Substitutions in a nanobody against the anti-sigma F factor antagonist

The target was the anti-sigma F factor antagonist, a protein that helps regulate sporulation in Bacillota. The site covered a largely helical surface and its adjoining loops, with both nonpolar and charged side chains.

Target sequence: MTPEIEVLDSTLVARLQGELDMKVTDSMRSALDQALDTSGAKHLLFDLRQVSFIDSSGLGVILGRYRRIVDKGGRLGFVNVEPPVRRVLELSGVLRISTEFQDEHQAVAELARGGLA

Starting nanobody (VHH), which served as the first reference: QVQLQESGGGLVQAGGSLRLSCAASGSLSDVMRIDWDRQAPGKQRELVATITRNGYTKYADSVKGRFTISRDNAKNTVYLQMNSLKPEDTAVYYCNALVFDEDGDFDLYWGQGTQVTVSS

Structure prediction before any mutation:
Amino acid sequence: MTPEIEVLDSTLVARLQGELDMKVTDSMRSALDQALDTSGAKHLLFDLRQVSFIDSSGLGVILGRYRRIVDKGGRLGFVNVEPPVRRVLELSGVLRISTEFQDEHQAVAELARGGLA
Amino acid sequence: QVQLQESGGGLVQAGGSLRLSCAASGSLSDVMRIDWDRQAPGKQRELVATITRNGYTKYADSVKGRFTISRDNAKNTVYLQMNSLKPEDTAVYYCNALVFDEDGDFDLYWGQGTQVTVSS
């Protein structure tokens, strides 16, 4: 898997594809870490439009990257989540510590404002 | 495991002040983030203020300039100083703590809440 990564207004936007499981965790982690290291992005936004499946190992990569930014007030966001993947995010409790947005543009704009409301 | 206990709520007249406390049973050094949320009758719970382990703070627009979140690691306590209170601030206030374990999993701990009532 080769995630498409773009930094917009201090938000790292990662567009993931396929099945997020043990087969891709090493490459996904490496790509995200390198992008965070070089950009210094404050927030994380995952676009899951092309993600059909996620398990605990795939989710662990996402949460591990969130852990890197939370101390500096970074936020975790998701867009374009399909129902099966949404159920995993709900059952794991991730949606209680993150924000789901309607689309990428709205998400980046809201995260750039830095407000809670 | 972290246990949280809120205190400092009560009845206050509009324009008054209250200081809420969120005392933790364990060290706050392992807690990545503490939030104050509030829930008014018939409304959804909303985030009010955030403080992170490294001291970053953020506030809801409705309370910005009136509320101040702070932490005292020696006392394992996070405070919410609420000034210029309005009837609209009436709610049950909850603190919650975000903790990550070594495996990358997270736990979110909640207090029981403390009632704040602002009369006109």

Numbering ran sequentially along each chain, without an antibody scheme. All structures and outcomes here were computed predictions, and none was verified by experiment.

The first mutant, F106T, replaced a CDR3 phenylalanine that rested against target Leu63, Gly93, Val94 and Ile97. It underperformed the reference in silico. The nanobody could no longer be placed reliably, probably because threonine was too small and polar to cover this hydrophobic patch.

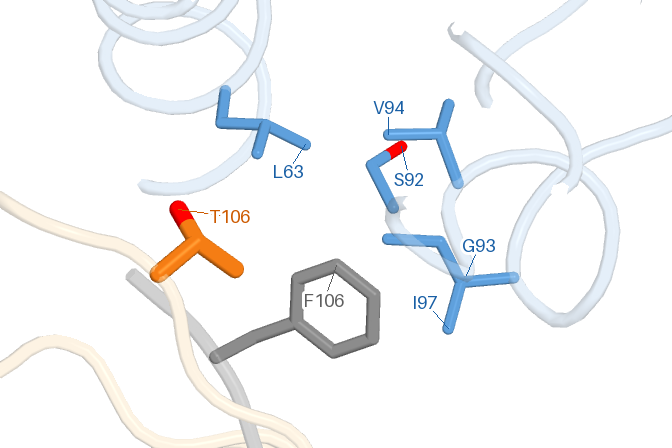
F106T, with the old side chain in gray, the new one in orange, and target Leu63, Ser92, Gly93, Val94 and Ile97 in blue. Dashes in these pictures mark polar contacts in a single prediction; the text goes by what most predictions agree on, which may be fewer bonds.

In CDR1, R33I changed an arginine that hydrogen-bonded to target Tyr66 and lay against Val70. The predicted effect was negative, and the binding geometry became uncertain. Isoleucine could in principle suit a neighboring valine, but it lacked arginine's reach and hydrogen-bond donors, which may have mattered more.

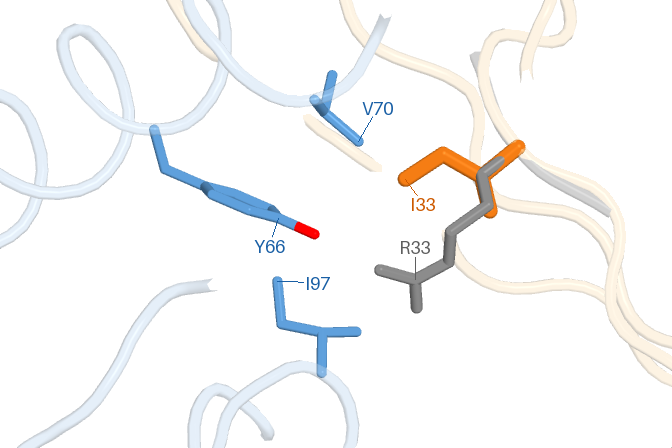
R33I overlaid on the reference pose, with target Tyr66, Val70 and Ile97.

F106S put serine in place of the CDR3 ring that covered target Leu63, Gly93, Val94 and Ile97. This mutant underperformed in silico and gave no dependable complex. A short hydroxyl side chain presumably buried too little of the nonpolar surface.

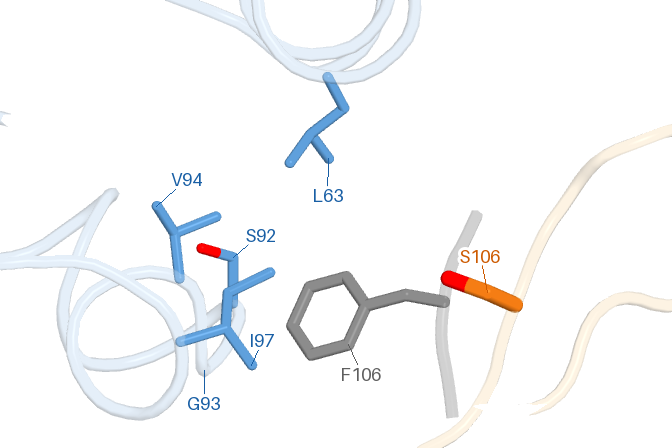
F106S overlaid on the reference pose, with target Leu63, Gly93, Val94 and Ile97.

K58L altered a CDR2 lysine that hydrogen-bonded to the backbone of target Gly114 and ran along Gly114, Gly115 and Leu116. The predicted effect was neutral, so the reference stayed. Leucine contacted target Arg75 and Leu116, and its nonpolar packing may have roughly offset the lost hydrogen bond.

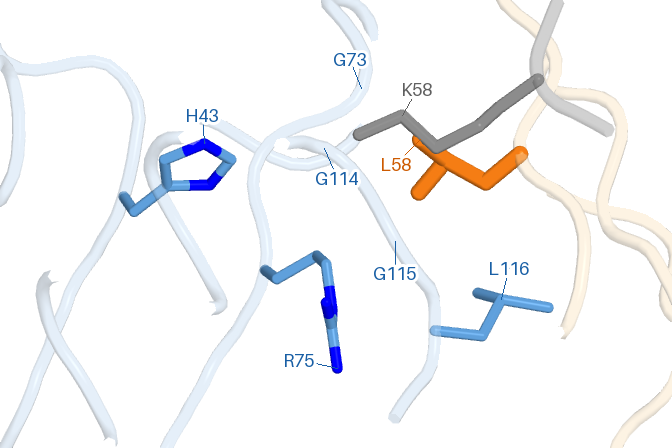
K58L beside target Arg75, Gly114, Gly115 and Leu116.

K58R exchanged the same lysine, with its bond to target Gly114, for arginine. The mutant outperformed the reference in silico by a wide margin and replaced it. Arg58 lay against target Arg75 and Gly114, bringing two positive charges close together, while binder Tyr56 lost its hydrogen bond to target Lys42. Arginines can stack their flat ends despite sharing a charge, but these contacts did not readily explain so large a gain.

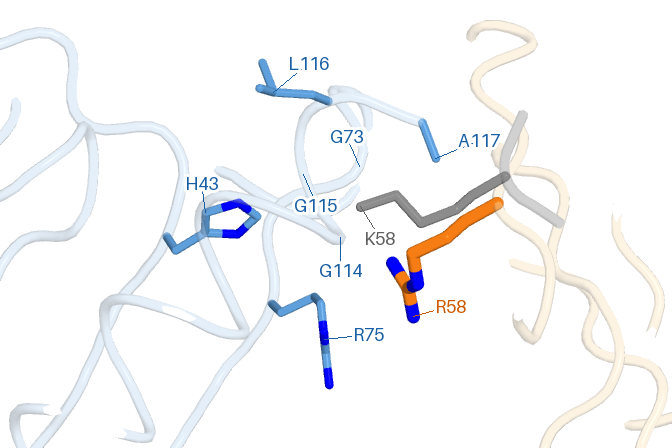
K58R beside target Arg75, Gly114, Gly115 and Leu116.

G104D added an acidic side chain at a CDR3 glycine that only grazed target Leu63 and Arg67. The predicted effect was negative. The nanobody adopted a different pose, in which Asp104 formed salt bridges with target Arg29 and Arg65 and contacted Gly60 and Val61. The new charge pairs apparently did not make up for leaving the earlier arrangement.

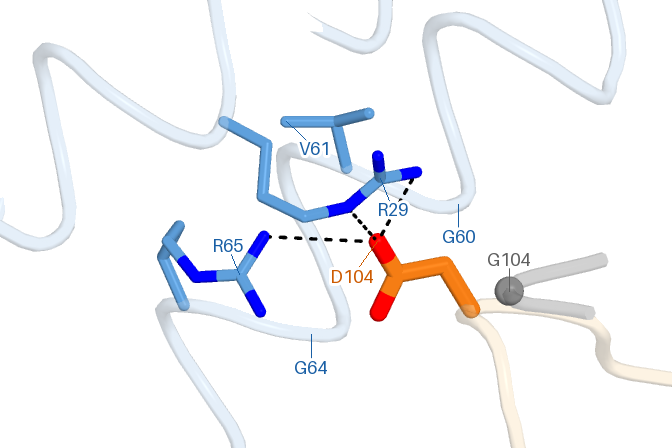
G104D with the two binders superposed, near target Arg29, Gly60, Val61 and Arg65.

F100D replaced the CDR3 phenylalanine that leaned on target Tyr66 and Arg67. It underperformed severely in silico, and no trustworthy placement emerged. Although aspartate might have paired with the arginine, this spot seemed to need a broad nonpolar face against the tyrosine ring and the arginine's hydrocarbon stem.

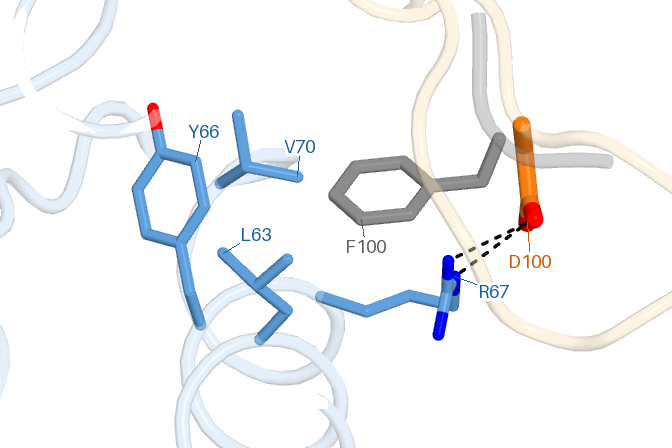
F100D among target Leu63, Tyr66, Arg67 and Val70.

L98I changed a CDR3 leucine in marginal contact with target Tyr66, Val70 and Ile97. The substitution had a negative predicted effect. Ile98 touched target Ile97, and binder Arg33 gained both packing and a backbone hydrogen bond with that residue, while binder Arg58 came near the positive target Lys42. That repulsion, or isoleucine's branching close to the backbone, may have outweighed the added contacts.

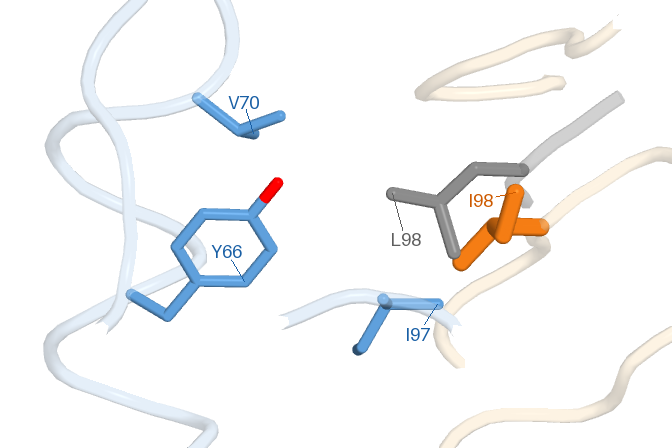
L98I near target Tyr66, Val70 and Ile97.

F106N introduced an amide where the CDR3 phenylalanine met target Leu63, Gly93, Val94 and Ile97. The predicted effect was strongly negative, with the nanobody's position left unresolved. As with threonine and serine, a smaller polar group was probably a poor match for a patch whose side chains offered no hydrogen-bond partners.

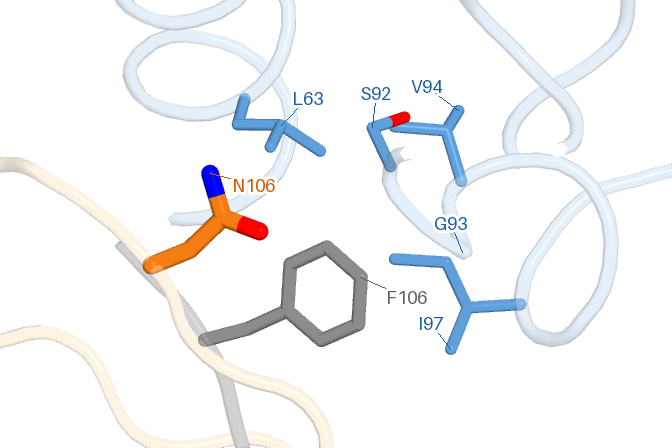
F106N facing target Leu63, Gly93, Val94 and Ile97.

R58Y placed tyrosine at the CDR2 position where arginine adjoined target Arg75 and Gly114. The mutant underperformed in silico. Tyr58 contacted target Leu116 instead, and packing against target Asp71 passed from binder Thr52 to Tyr56. Binder Arg33 gained a hydrogen bond to the target Ile97 backbone, while framework Arg45 approached the like-charged target Arg96. These scattered changes suggested that the ring had shifted the wider interface unfavorably.

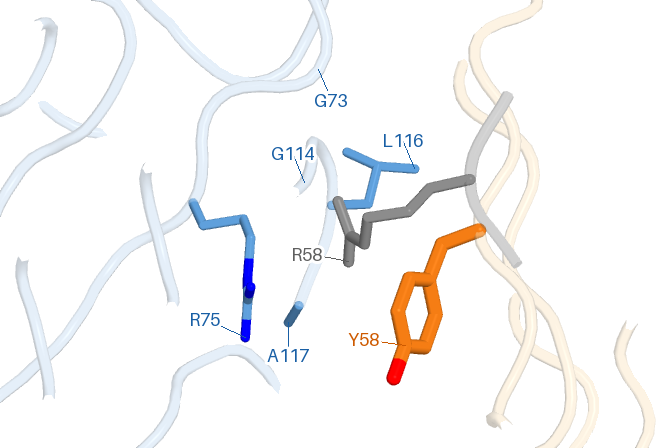
R58Y beside target Arg75, Gly114 and Leu116.

R58S shortened the same arginine next to target Arg75 and Gly114. It performed about level with the reference in silico, and Arg58 was kept. Serine hydrogen-bonded to the target Gly114 backbone and touched Leu116, and the bond from binder Tyr56 to target Lys42 returned. Neither length nor positive charge therefore appeared essential here.

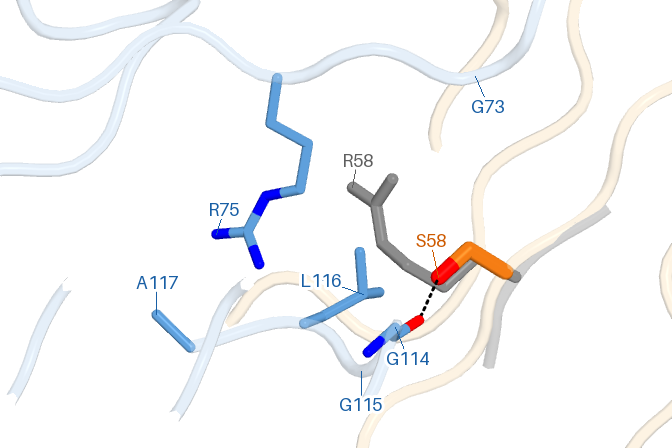
R58S beside target Arg75, Gly114, Gly115 and Leu116.

R33S removed the CDR1 side chain that bonded to target Tyr66 and contacted Val70. The predicted effect was negative. The nanobody sat differently, with Ser33 only brushing target Ile97. Together with the isoleucine result, this suggested that the position needed length and hydrogen bonding in the same residue.

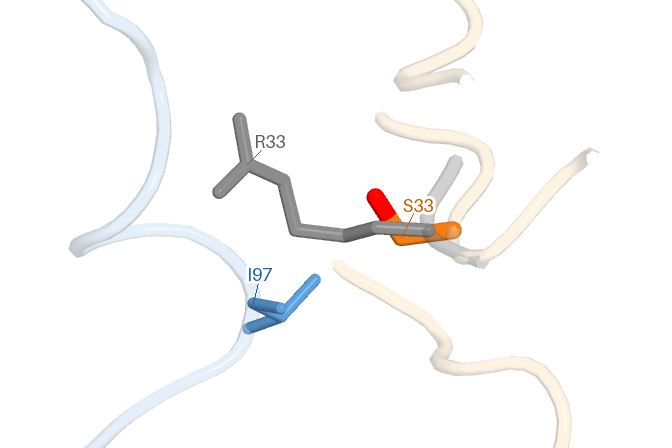
R33S with the two binders superposed, near target Ile97.

In CDR2, T52K replaced a threonine that sat against target Asp71 and hydrogen-bonded to its backbone. In silico, it underperformed by a large margin and yielded no credible binding mode. Despite the nearby negative charge, lysine was probably too long for a space where a compact hydroxyl had reached the main chain.

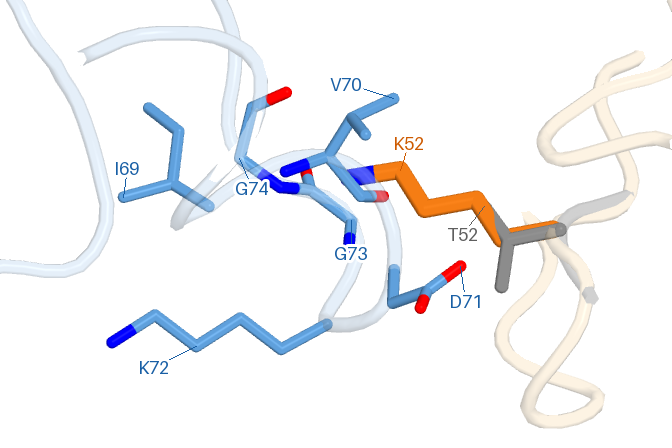
T52K overlaid on the reference pose, with target Val70, Asp71, Lys72 and Gly73.

M32N changed a CDR1 methionine that touched target Val70. The predicted effect was positive, and this mutant became the reference, carrying K58R with it. Asn32 kept the valine contact and added a hydrogen bond to target Asp71. Elsewhere, binder Arg33 bonded to the target Ile97 backbone, binder Asn54 made a backbone-to-backbone hydrogen bond with target Asp71, and binder Phe100 reached target Val70. The amide likely suited this boundary between nonpolar and acidic residues, letting the neighboring loops settle closer.

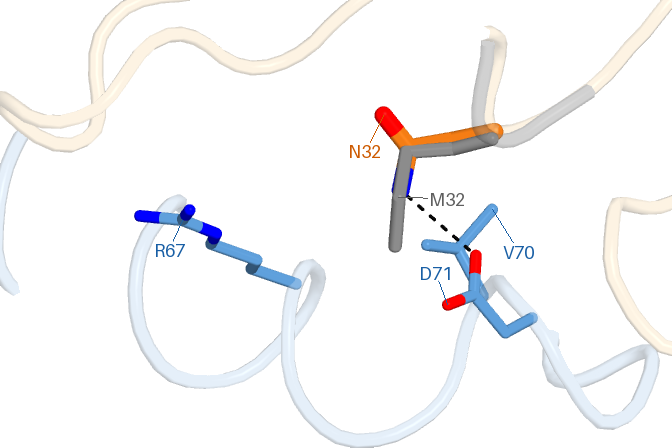
M32N next to target Arg67, Val70 and Asp71.

T52S+G104D altered both the CDR2 threonine bonded to the target Asp71 backbone and the CDR3 glycine skimming target Leu63 and Arg67. The pair outperformed the reference in silico, and both substitutions were carried forward. Ser52 preserved the threonine's contacts, while Asp104 lay against target Gly64 and formed a salt bridge with Arg67. That bridge was a plausible benefit, but G104D alone had underperformed before Asn32 was present, and T52S was never tried alone. Neither could take the credit, and the aspartate's value seemed to depend on its surroundings.

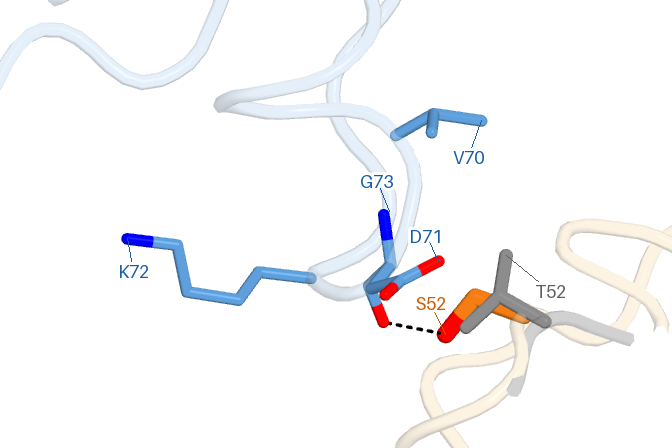
T52S, one substitution of the pair, with target Val70, Asp71, Lys72 and Gly73.

R58P+F100Y changed the CDR2 arginine beside target Arg75 and Gly114, along with the CDR3 ring lying on target Tyr66, Arg67 and Val70. The predicted effect was strongly negative, and the complex could not be modelled with any certainty. Proline may have distorted the backbone, or the added hydroxyl may have been hard to bury, but the two effects could not be separated.

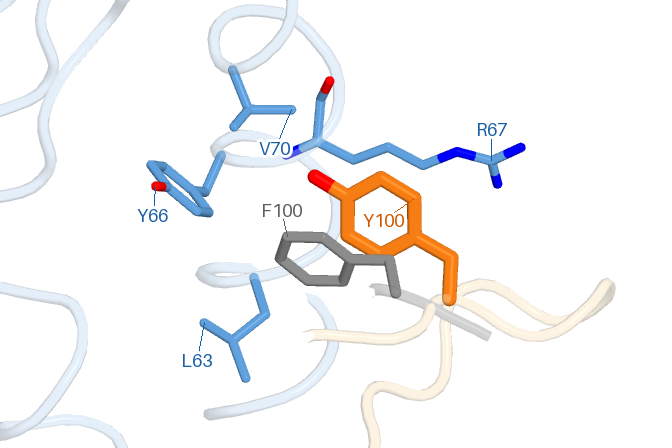
F100Y from R58P+F100Y, with target Leu63, Tyr66, Arg67 and Val70.

R33L+F100Y combined the same ring substitution with replacement of the CDR1 arginine, which by now touched target Val70 and bonded to Tyr66 and the Ile97 backbone. The mutant heavily underperformed in silico, without a well-defined orientation on the target. Losing the arginine's hydrogen bonds was a likely cause, given the earlier results there. Tyr100 was suspect too, having appeared in both unfavorable pairs, but it was never isolated.

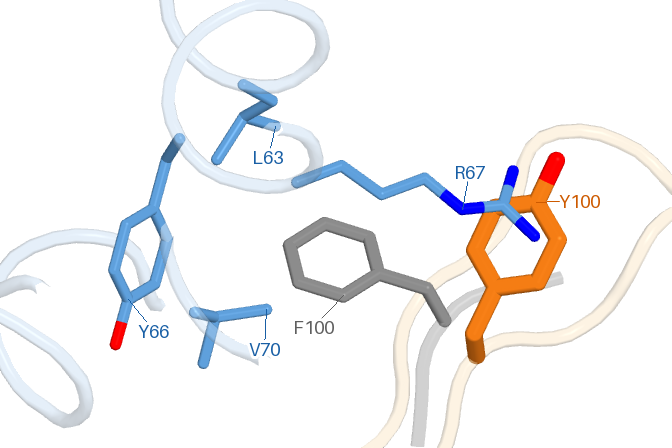
F100Y from R33L+F100Y, overlaid on the reference pose with target Tyr66, Arg67 and Val70.

V31I enlarged a CDR1 valine that had no consistent contact with the target. The predicted effect was neutral, and valine was retained. Isoleucine made no lasting contact either, as might be expected for a conservative change outside the interface.

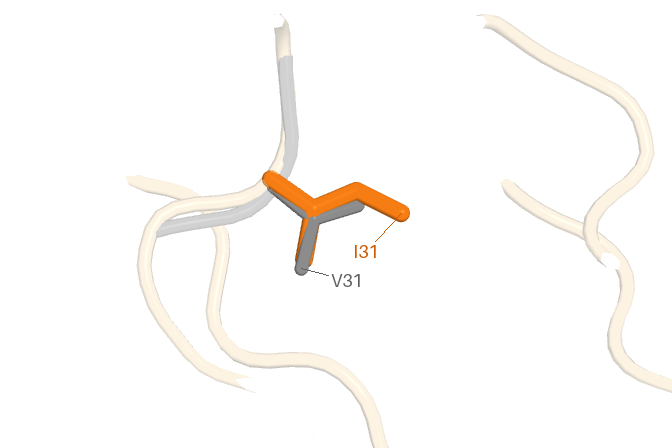
V31I, with no target residue close enough to be drawn.

The best design overall was M32N+T52S+K58R+G104D. It far outperformed the starting nanobody in silico, and its interface was predicted with confidence.

Final sequence: QVQLQESGGGLVQAGGSLRLSCAASGSLSDVNRIDWDRQAPGKQRELVATISRNGYTRYADSVKGRFTISRDNAKNTVYLQMNSLKPEDTAVYYCNALVFDEDDDFDLYWGQGTQVTVSS

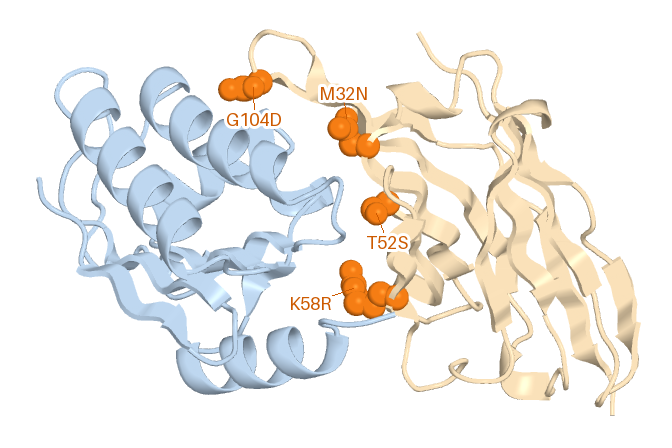
The whole final complex, with the target in pale blue, the binder in pale orange and the side chains that differ from the start as orange spheres.

Taken together, the predictions favored a binder that covered the target's nonpolar surface with large hydrophobic CDR3 side chains: Phe106 over target Leu63, Gly93, Val94 and Ile97, and Phe100 over target Tyr66, Arg67 and Val70. Binder Leu98 and Leu108 extended this cover around target Ile97. In CDR1 they favored the long hydrogen-bond donor Arg33, reaching target Tyr66 and the Ile97 backbone.

Target Asp71 was the polar focus, served by compact hydrogen-bonding binder residues (Asn32, Ser52 and Asn54) and a salt bridge from binder Arg53. Binder Asp104 paired with target Arg67, though it was favored only alongside Asn32 and Ser52, and framework Asp61 paired with target Arg113. At binder position 58, arginine or serine did best. The predictions argued against small polar replacements for either phenylalanine, shorter residues in place of Arg33, lysine at 52, tyrosine at 58 and isoleucine at 98. They favored adding polar contacts where the existing packing and pose were preserved.